Q: A helical tyrosine stands out in this site, touched by both the first and second helices of the starting binder. The target is a DUF596 domain-containing protein from Enterobacterales, and its partner is a 67-residue minibinder.

Target sequence: MEKTLHFDEIIGDAKGLWLSGLFGSIVSWNPNKCFYEHRGIFFSMIKELLEKQIIRFCSPDDPLGKNIPYWNANSQEIVNHLEQYWPENAKAEDDDDLNFYFYEMPAILWMDGSGKYVGS

Starting binder: DKLERMLRIYERLKGYLSPEDFRQILRILVRIILPDATDEEVEAKVDELIEAGAENFTSDEIIAFVQ

In silico complex, binder last:
């Protein structure tokens, strides 16, 4: 995987936010990159964050984690699912279909200082 | 039917979102309801919604307040 520029800064801004907040932080820290590059960074960071156990996701079958504590799948399976549902016609951060995507995908869960994963 | 879809998201997620994420959902709703509004008009309407306690609004109350 390519190294992600501004990894720590992006995470610092995005921690505790919904998935749209992570994407927005990526855009903010990479203003000279295009939308397609922002999408690439987004999925690369999600994979790295999952592998480092900094995040988890709720299950697609229980997107708010009401009954199932987390999505029990490996990082590549999770990223593949998230990529599959990305709206292919989205061309900008304010695209309506992209906004629907961010809020319809399972909730991102951020690890807190006690080792628990908390909702965004 | 973008409005219905976004209102379903609002209903599902209200109470689970940070203030920053809640503001973003309200921004999206206002843009759908008022598609000709400027960025400044959208932000002003979102401020009004938050001051009025939008986290407690039904979908119908959101629509009525924004229009």

How do they fit together?

A: All structures and binding effects here are predictions, not experimental findings. That tyrosine is the target's Tyr103. Binder helix 1 also lies against target Asp96, Phe100 and Glu104, the following loop meets target Trp18 and Leu64, and helix 2 reaches target Leu17, Trp18 and Asn99. Each mutant alters the working design, meaning the best binder so far, and is compared with it.

Q: The binder's loop residue Leu17 rests on target Trp18, and its Ile25, in helix 2, on target Tyr103. What do p.Leu17Val and p.Ile25Tyr do?

A: They are predicted to be strongly deleterious, leaving no reliable placement for the binder. Valine may fall short, or tyrosine may crowd its neighbors.

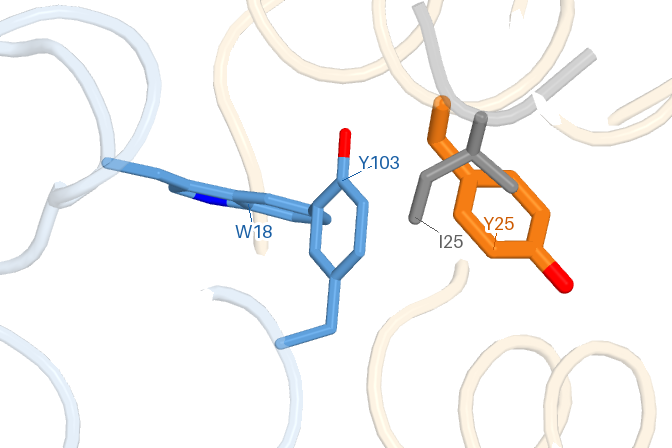
The change p.Ile25Tyr near target Trp18 and Tyr103, with the old side chain gray, the new one orange and target residues blue. Only one of the repeated predictions is pictured each time, with dashes for its possible hydrogen bonds; the text counts only contacts that most of the models share.

Q: What about p.Tyr16Phe with p.Asp21Phe? The loop's Tyr16 touches target Leu64, while Asp21, in helix 2, meets target Leu17 and Trp18 and hydrogen-bonds to the latter's backbone.

A: This mutant scores far below the working design, and its docking is uncertain. Phenylalanine cannot replace the aspartate's hydrogen bond, which may contribute.

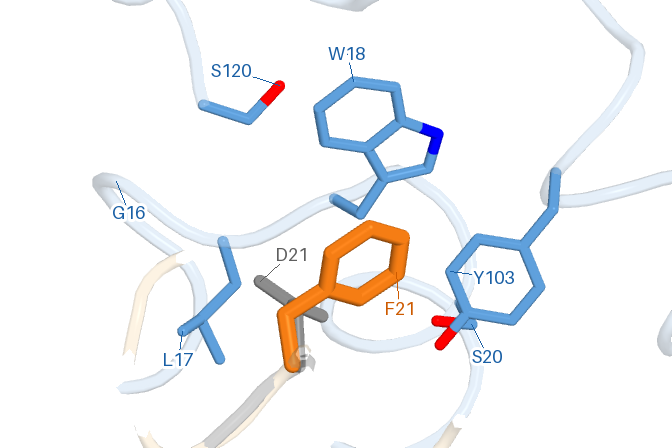
The change p.Asp21Phe, laid onto the earlier design's pose, near target Leu17 and Trp18.

Q: In helix 2, Glu20 lies against target Leu17 and Gln24 against target Tyr103. How do p.Glu20Ile and p.Gln24Glu fare?

A: The pair is predicted to be beneficial and enters the working design. Ile20 keeps the contact with target Leu17, while Glu24 only grazes the tyrosine. Isoleucine plausibly suits a leucine neighbor better than a charged group does, though neither change is tested alone.

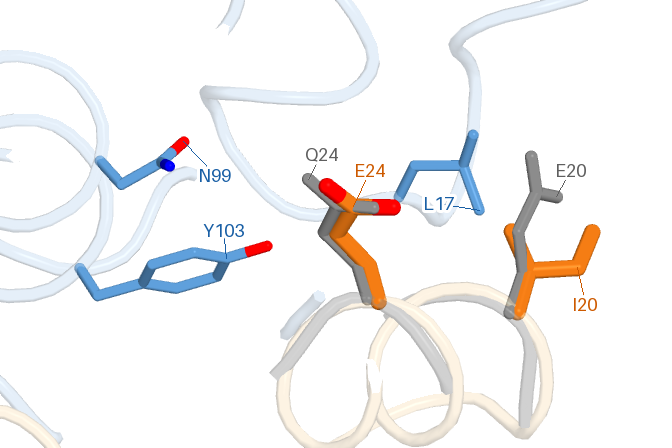
The changes p.Glu20Ile and p.Gln24Glu with target Leu17, Asn99 and Tyr103.

Q: And p.Arg5Lys with p.Ile9Thr in helix 1? Both original residues touch target Phe100. Arg5 also forms a salt bridge with target Glu104, and Ile9 contacts target Tyr103 and Glu104.

A: The calculation strongly disfavors them and yields no dependable complex. Lysine keeps the charge but alters its reach, and threonine puts a hydroxyl beside aromatic rings. Either could be costly.

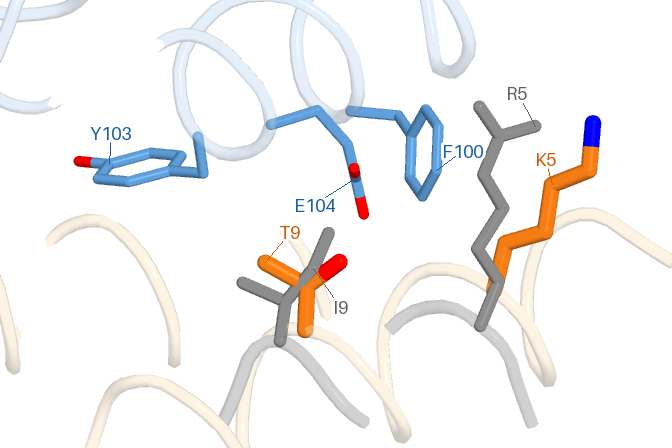
The changes p.Arg5Lys and p.Ile9Thr with target Phe100, Tyr103 and Glu104.

Q: Lys2, also in helix 1, leans on target Phe100 and pairs with target Asp96, as Arg5 does with Glu104. What follows from p.Lys2Asn and p.Arg5Glu?

A: The mutant scores far below the working design, without a trustworthy binding arrangement. Removing positive charges and adding a negative one probably sits badly with this acidic stretch of the target.

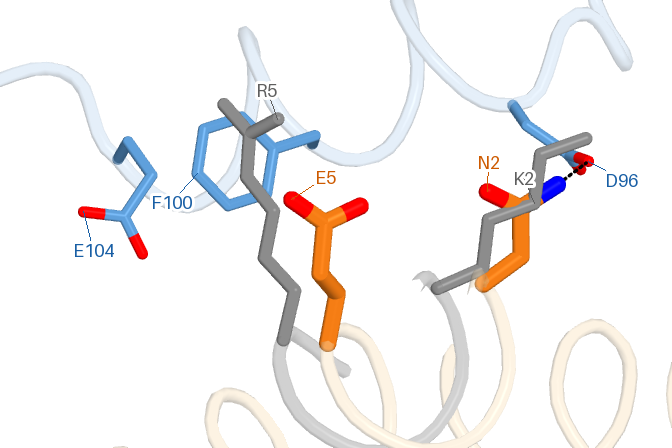
The changes p.Lys2Asn and p.Arg5Glu with target Asp96, Phe100 and Glu104.

Q: In helix 2, Ile25 touches target Tyr103, while Ile32 has no consistent partner. What of p.Ile25Val and p.Ile32Leu?

A: They are favored by the calculation, and both are carried forward. Val25 still meets the tyrosine, and Leu32 brushes target Asp96. The smaller valine might fit more comfortably, but these contacts do not clearly explain the gain.

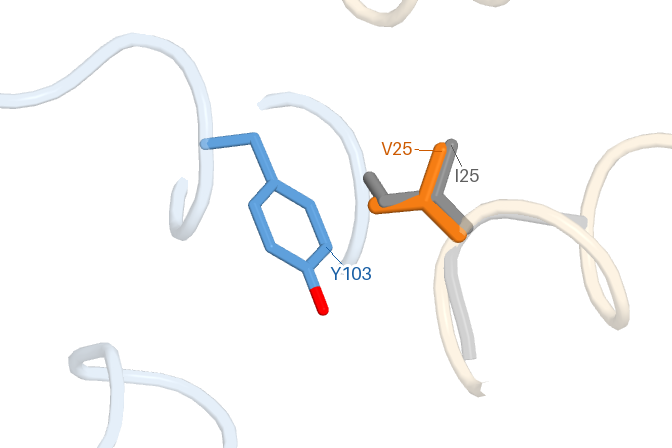
The change p.Ile25Val beside target Tyr103.

Q: Suppose p.Ile9Tyr comes with p.Val25Ile. Ile9 sits among target Phe100, Tyr103 and Glu104, and Val25 shares that tyrosine.

A: That is predicted to be highly deleterious, with the binder's position unresolved. Earlier designs accommodate Ile25, so crowding by Tyr9 is the likelier cause, though it is not isolated.

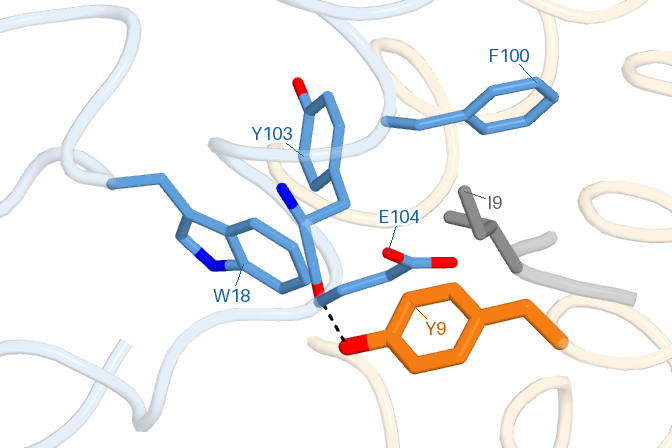
The change p.Ile9Tyr among target Trp18, Phe100, Tyr103 and Glu104.

Q: What happens with p.Asp1Ser and p.Asp21Thr? The terminal Asp1 makes no lasting contact, and Asp21 touches target Leu17 and Trp18, bonding to the Trp18 backbone.

A: This mutant scores above the working design and replaces it. Ser1 stays free, while Thr21 rests on target Trp18 and hydrogen-bonds to the backbone of target Ser120. Binder Ser18 now bonds to that backbone too, and binder Tyr16 gains packing and a hydrogen bond with target Lys66, although binder Leu13 loses touch with Trp18. The new polar network may explain the pair's advantage.

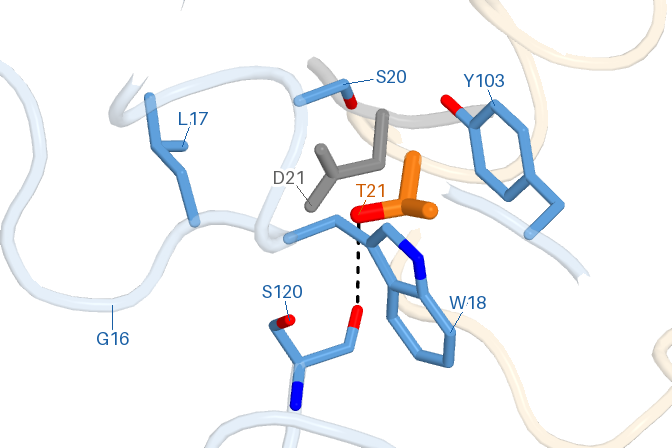
The change p.Asp21Thr near target Leu17, Trp18 and Ser120.

Q: With Thr21 so placed, and helix 2's Ile28 against target Asn99 and Tyr103, how do p.Thr21Asn and p.Ile28Phe compare?

A: They score below the working design. Asn21 bonds to the backbones of target Gly16, Trp18 and Ser120, and Phe28 lies on target Asp96, Asn99 and Phe100. Binder Met6 gains target Tyr103, and binder Leu13 and Tyr16 gain target Trp18. However, position 28 leaves Tyr103, and Tyr16 loses target Lys66. Those losses may outweigh the additions, so a busier interface need not be a better one.

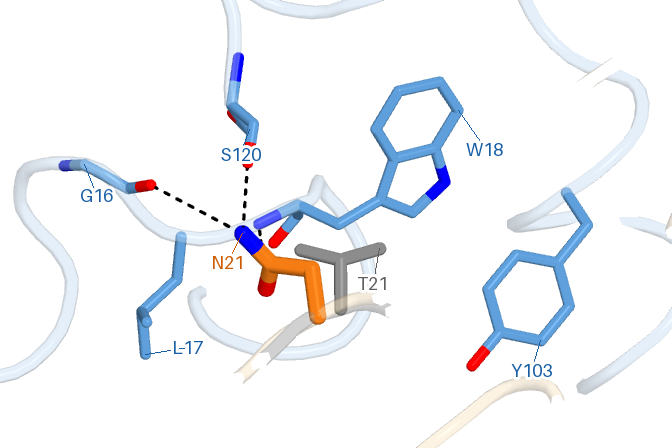
The change p.Thr21Asn near target Gly16, Trp18 and Ser120.

Q: In helix 1, Lys2 bridges to target Asp96, and Leu13 touches target Leu64 and Tyr103. What about p.Lys2Phe with p.Leu13Ser?

A: They are heavily disfavored, and no convincing complex emerges. Phenylalanine cannot form the salt bridge and serine offers little nonpolar surface, so both ends of the helix may loosen.

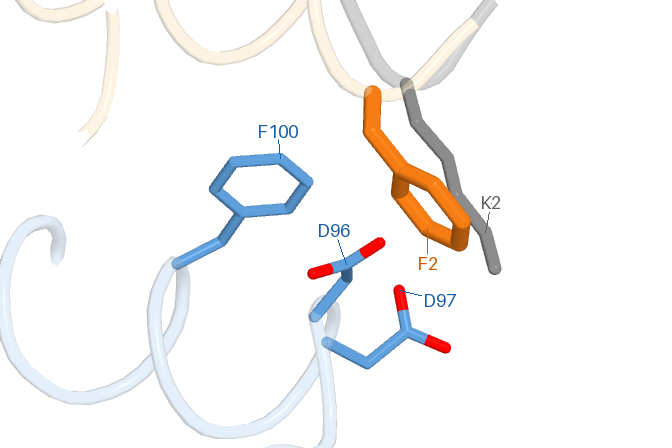
The change p.Lys2Phe near target Asp96, Asp97 and Phe100.

Q: And p.Tyr16Val with p.Thr21Ile? Tyr16 contacts target Leu64 and Lys66, and Thr21 contacts target Trp18 and Ser120.

A: The predicted effect is severely deleterious, with no clear docking. Isoleucine resembles threonine in shape, but each change removes a hydroxyl, probably undoing hydrogen bonds around the loop.

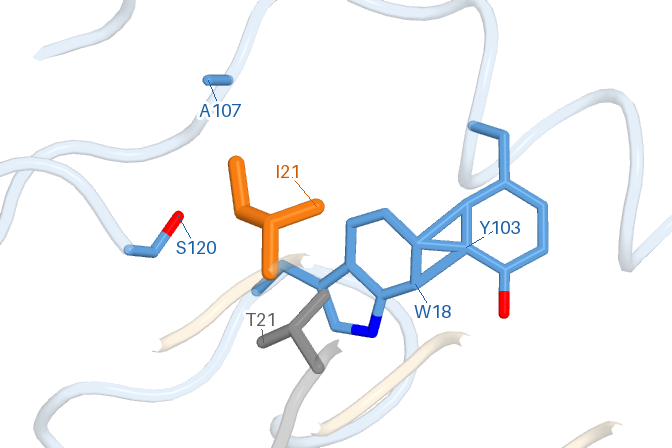
The change p.Thr21Ile near target Trp18, Tyr103 and Ser120.

Q: Glu24 now rests on target Tyr103, a turn along from Thr21 and its bond to target Ser120. How do p.Thr21Met and p.Glu24Met score?

A: Far below the working design, and the binder cannot be placed with confidence. Flexible, nonpolar methionines may be poor substitutes for polar groups here.

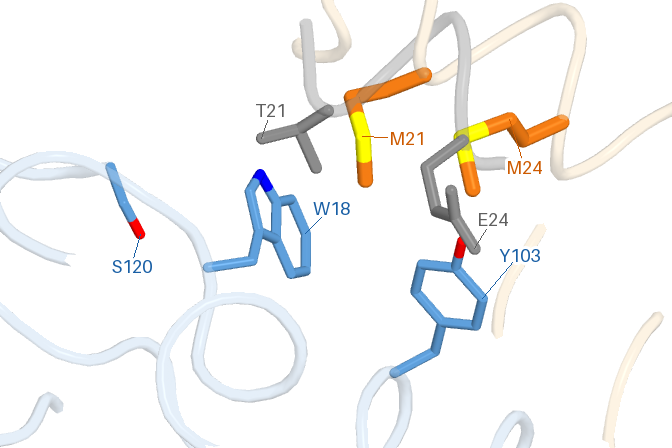
The changes p.Thr21Met and p.Glu24Met with target Trp18, Tyr103 and Ser120.

Q: What do p.Arg5Tyr and p.Leu17Tyr bring, given that Arg5 pairs with target Glu104 and binder Leu17 touches target Trp18?

A: The calculation strongly disfavors this mutant and leaves its interface undefined. A lost charge pair, an oversized ring in the loop, or both could be responsible.

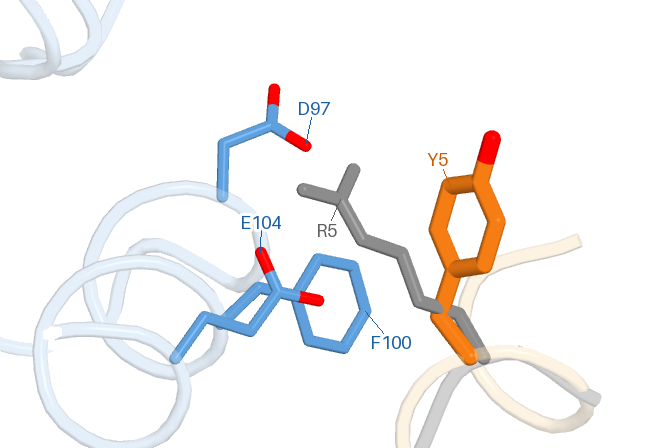
The change p.Arg5Tyr, laid onto the earlier design's pose, near target Phe100 and Glu104.

Q: Take p.Lys2Met with p.Glu24Leu, where Lys2 meets target Asp96 and Phe100, and Glu24 meets target Tyr103.

A: Together they are predicted to be very deleterious, giving no reliable bound structure. Methionine has roughly lysine's shape without its charge, which hints that the salt bridge matters, but Leu24 could equally be at fault.

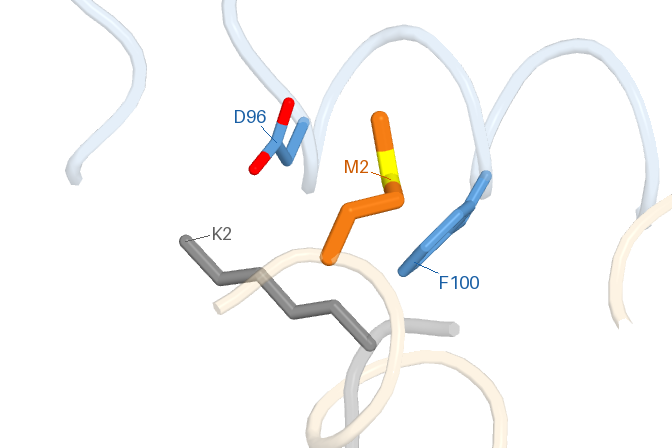
The change p.Lys2Met beside target Asp96 and Phe100.

Q: How about p.Thr21Trp and p.Leu32Lys? Thr21 sits by target Trp18 and Ser120, while Leu32 only skims target Asp96.

A: The mutant scores far below the working design, and its docking is doubtful. Tryptophan may be too bulky for threonine's place, while the lysine's part is unclear.

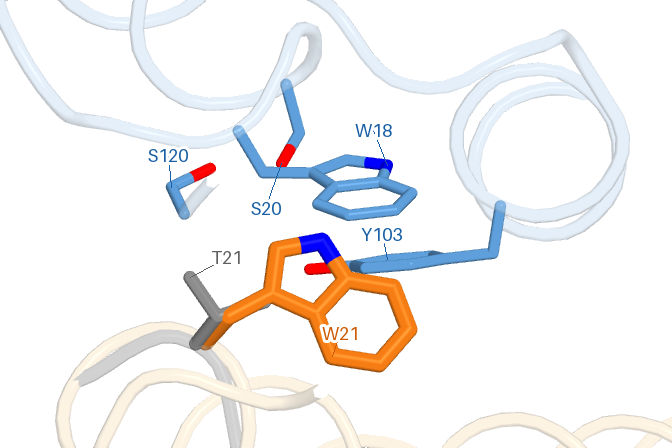
The change p.Thr21Trp, laid onto the earlier design's pose, near target Trp18 and Ser120.

Q: And if p.Thr21Trp, at that same spot, accompanies p.Lys2Arg, at the salt bridge to target Asp96?

A: This too is strongly disfavored, with no credible placement. Arginine keeps the charge, so suspicion falls on the shared tryptophan, although it never appears alone.

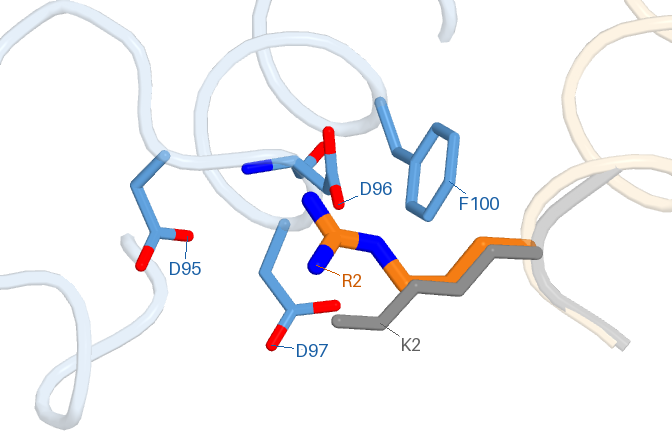
The change p.Lys2Arg, laid onto the earlier design's pose, near target Asp96 and Phe100.

Q: Which design ranks highest overall?

A: The one carrying p.Asp1Ser, p.Glu20Ile, p.Asp21Thr, p.Gln24Glu, p.Ile25Val and p.Ile32Leu. It scores far above the start, and its interface is predicted with confidence.

Its sequence: SKLERMLRIYERLKGYLSPITFREVLRILVRLILPDATDEEVEAKVDELIEAGAENFTSDEIIAFVQ

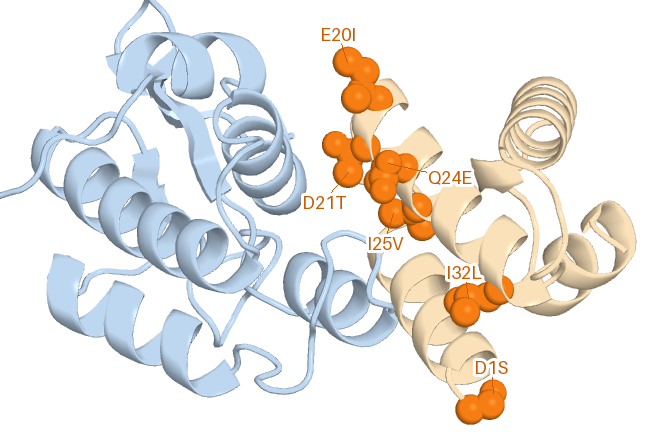
The whole final complex, with the target pale blue, the binder pale orange and side chains that differ from the start as orange spheres.

Q: So what does this target want from a binder?

A: Changes come in pairs, so preferences at single positions are inferences. On binder helix 1, the predictions favor positive Lys2 and Arg5 facing target Asp96 and Glu104. Nonpolar Met6, Ile9 and Leu13 cover the surface formed by target Phe100, Tyr103 and Leu64, and binder Arg12 bonds to the Tyr103 backbone.

In the binder's loop, they favor Tyr16 bonding to target Lys66, Leu17 against target Trp18, and Ser18 bonding to target Ser120. On helix 2, they favor small, polar Thr21 joining that network, with Glu24 and the aliphatic Val25 and Ile28 around target Tyr103.

The predictions argue against removing helix 1's positive charges, making its nonpolar contacts polar, placing aromatic rings at binder positions 9, 17, 25 or 28, or putting a hydrophobic side chain at position 21.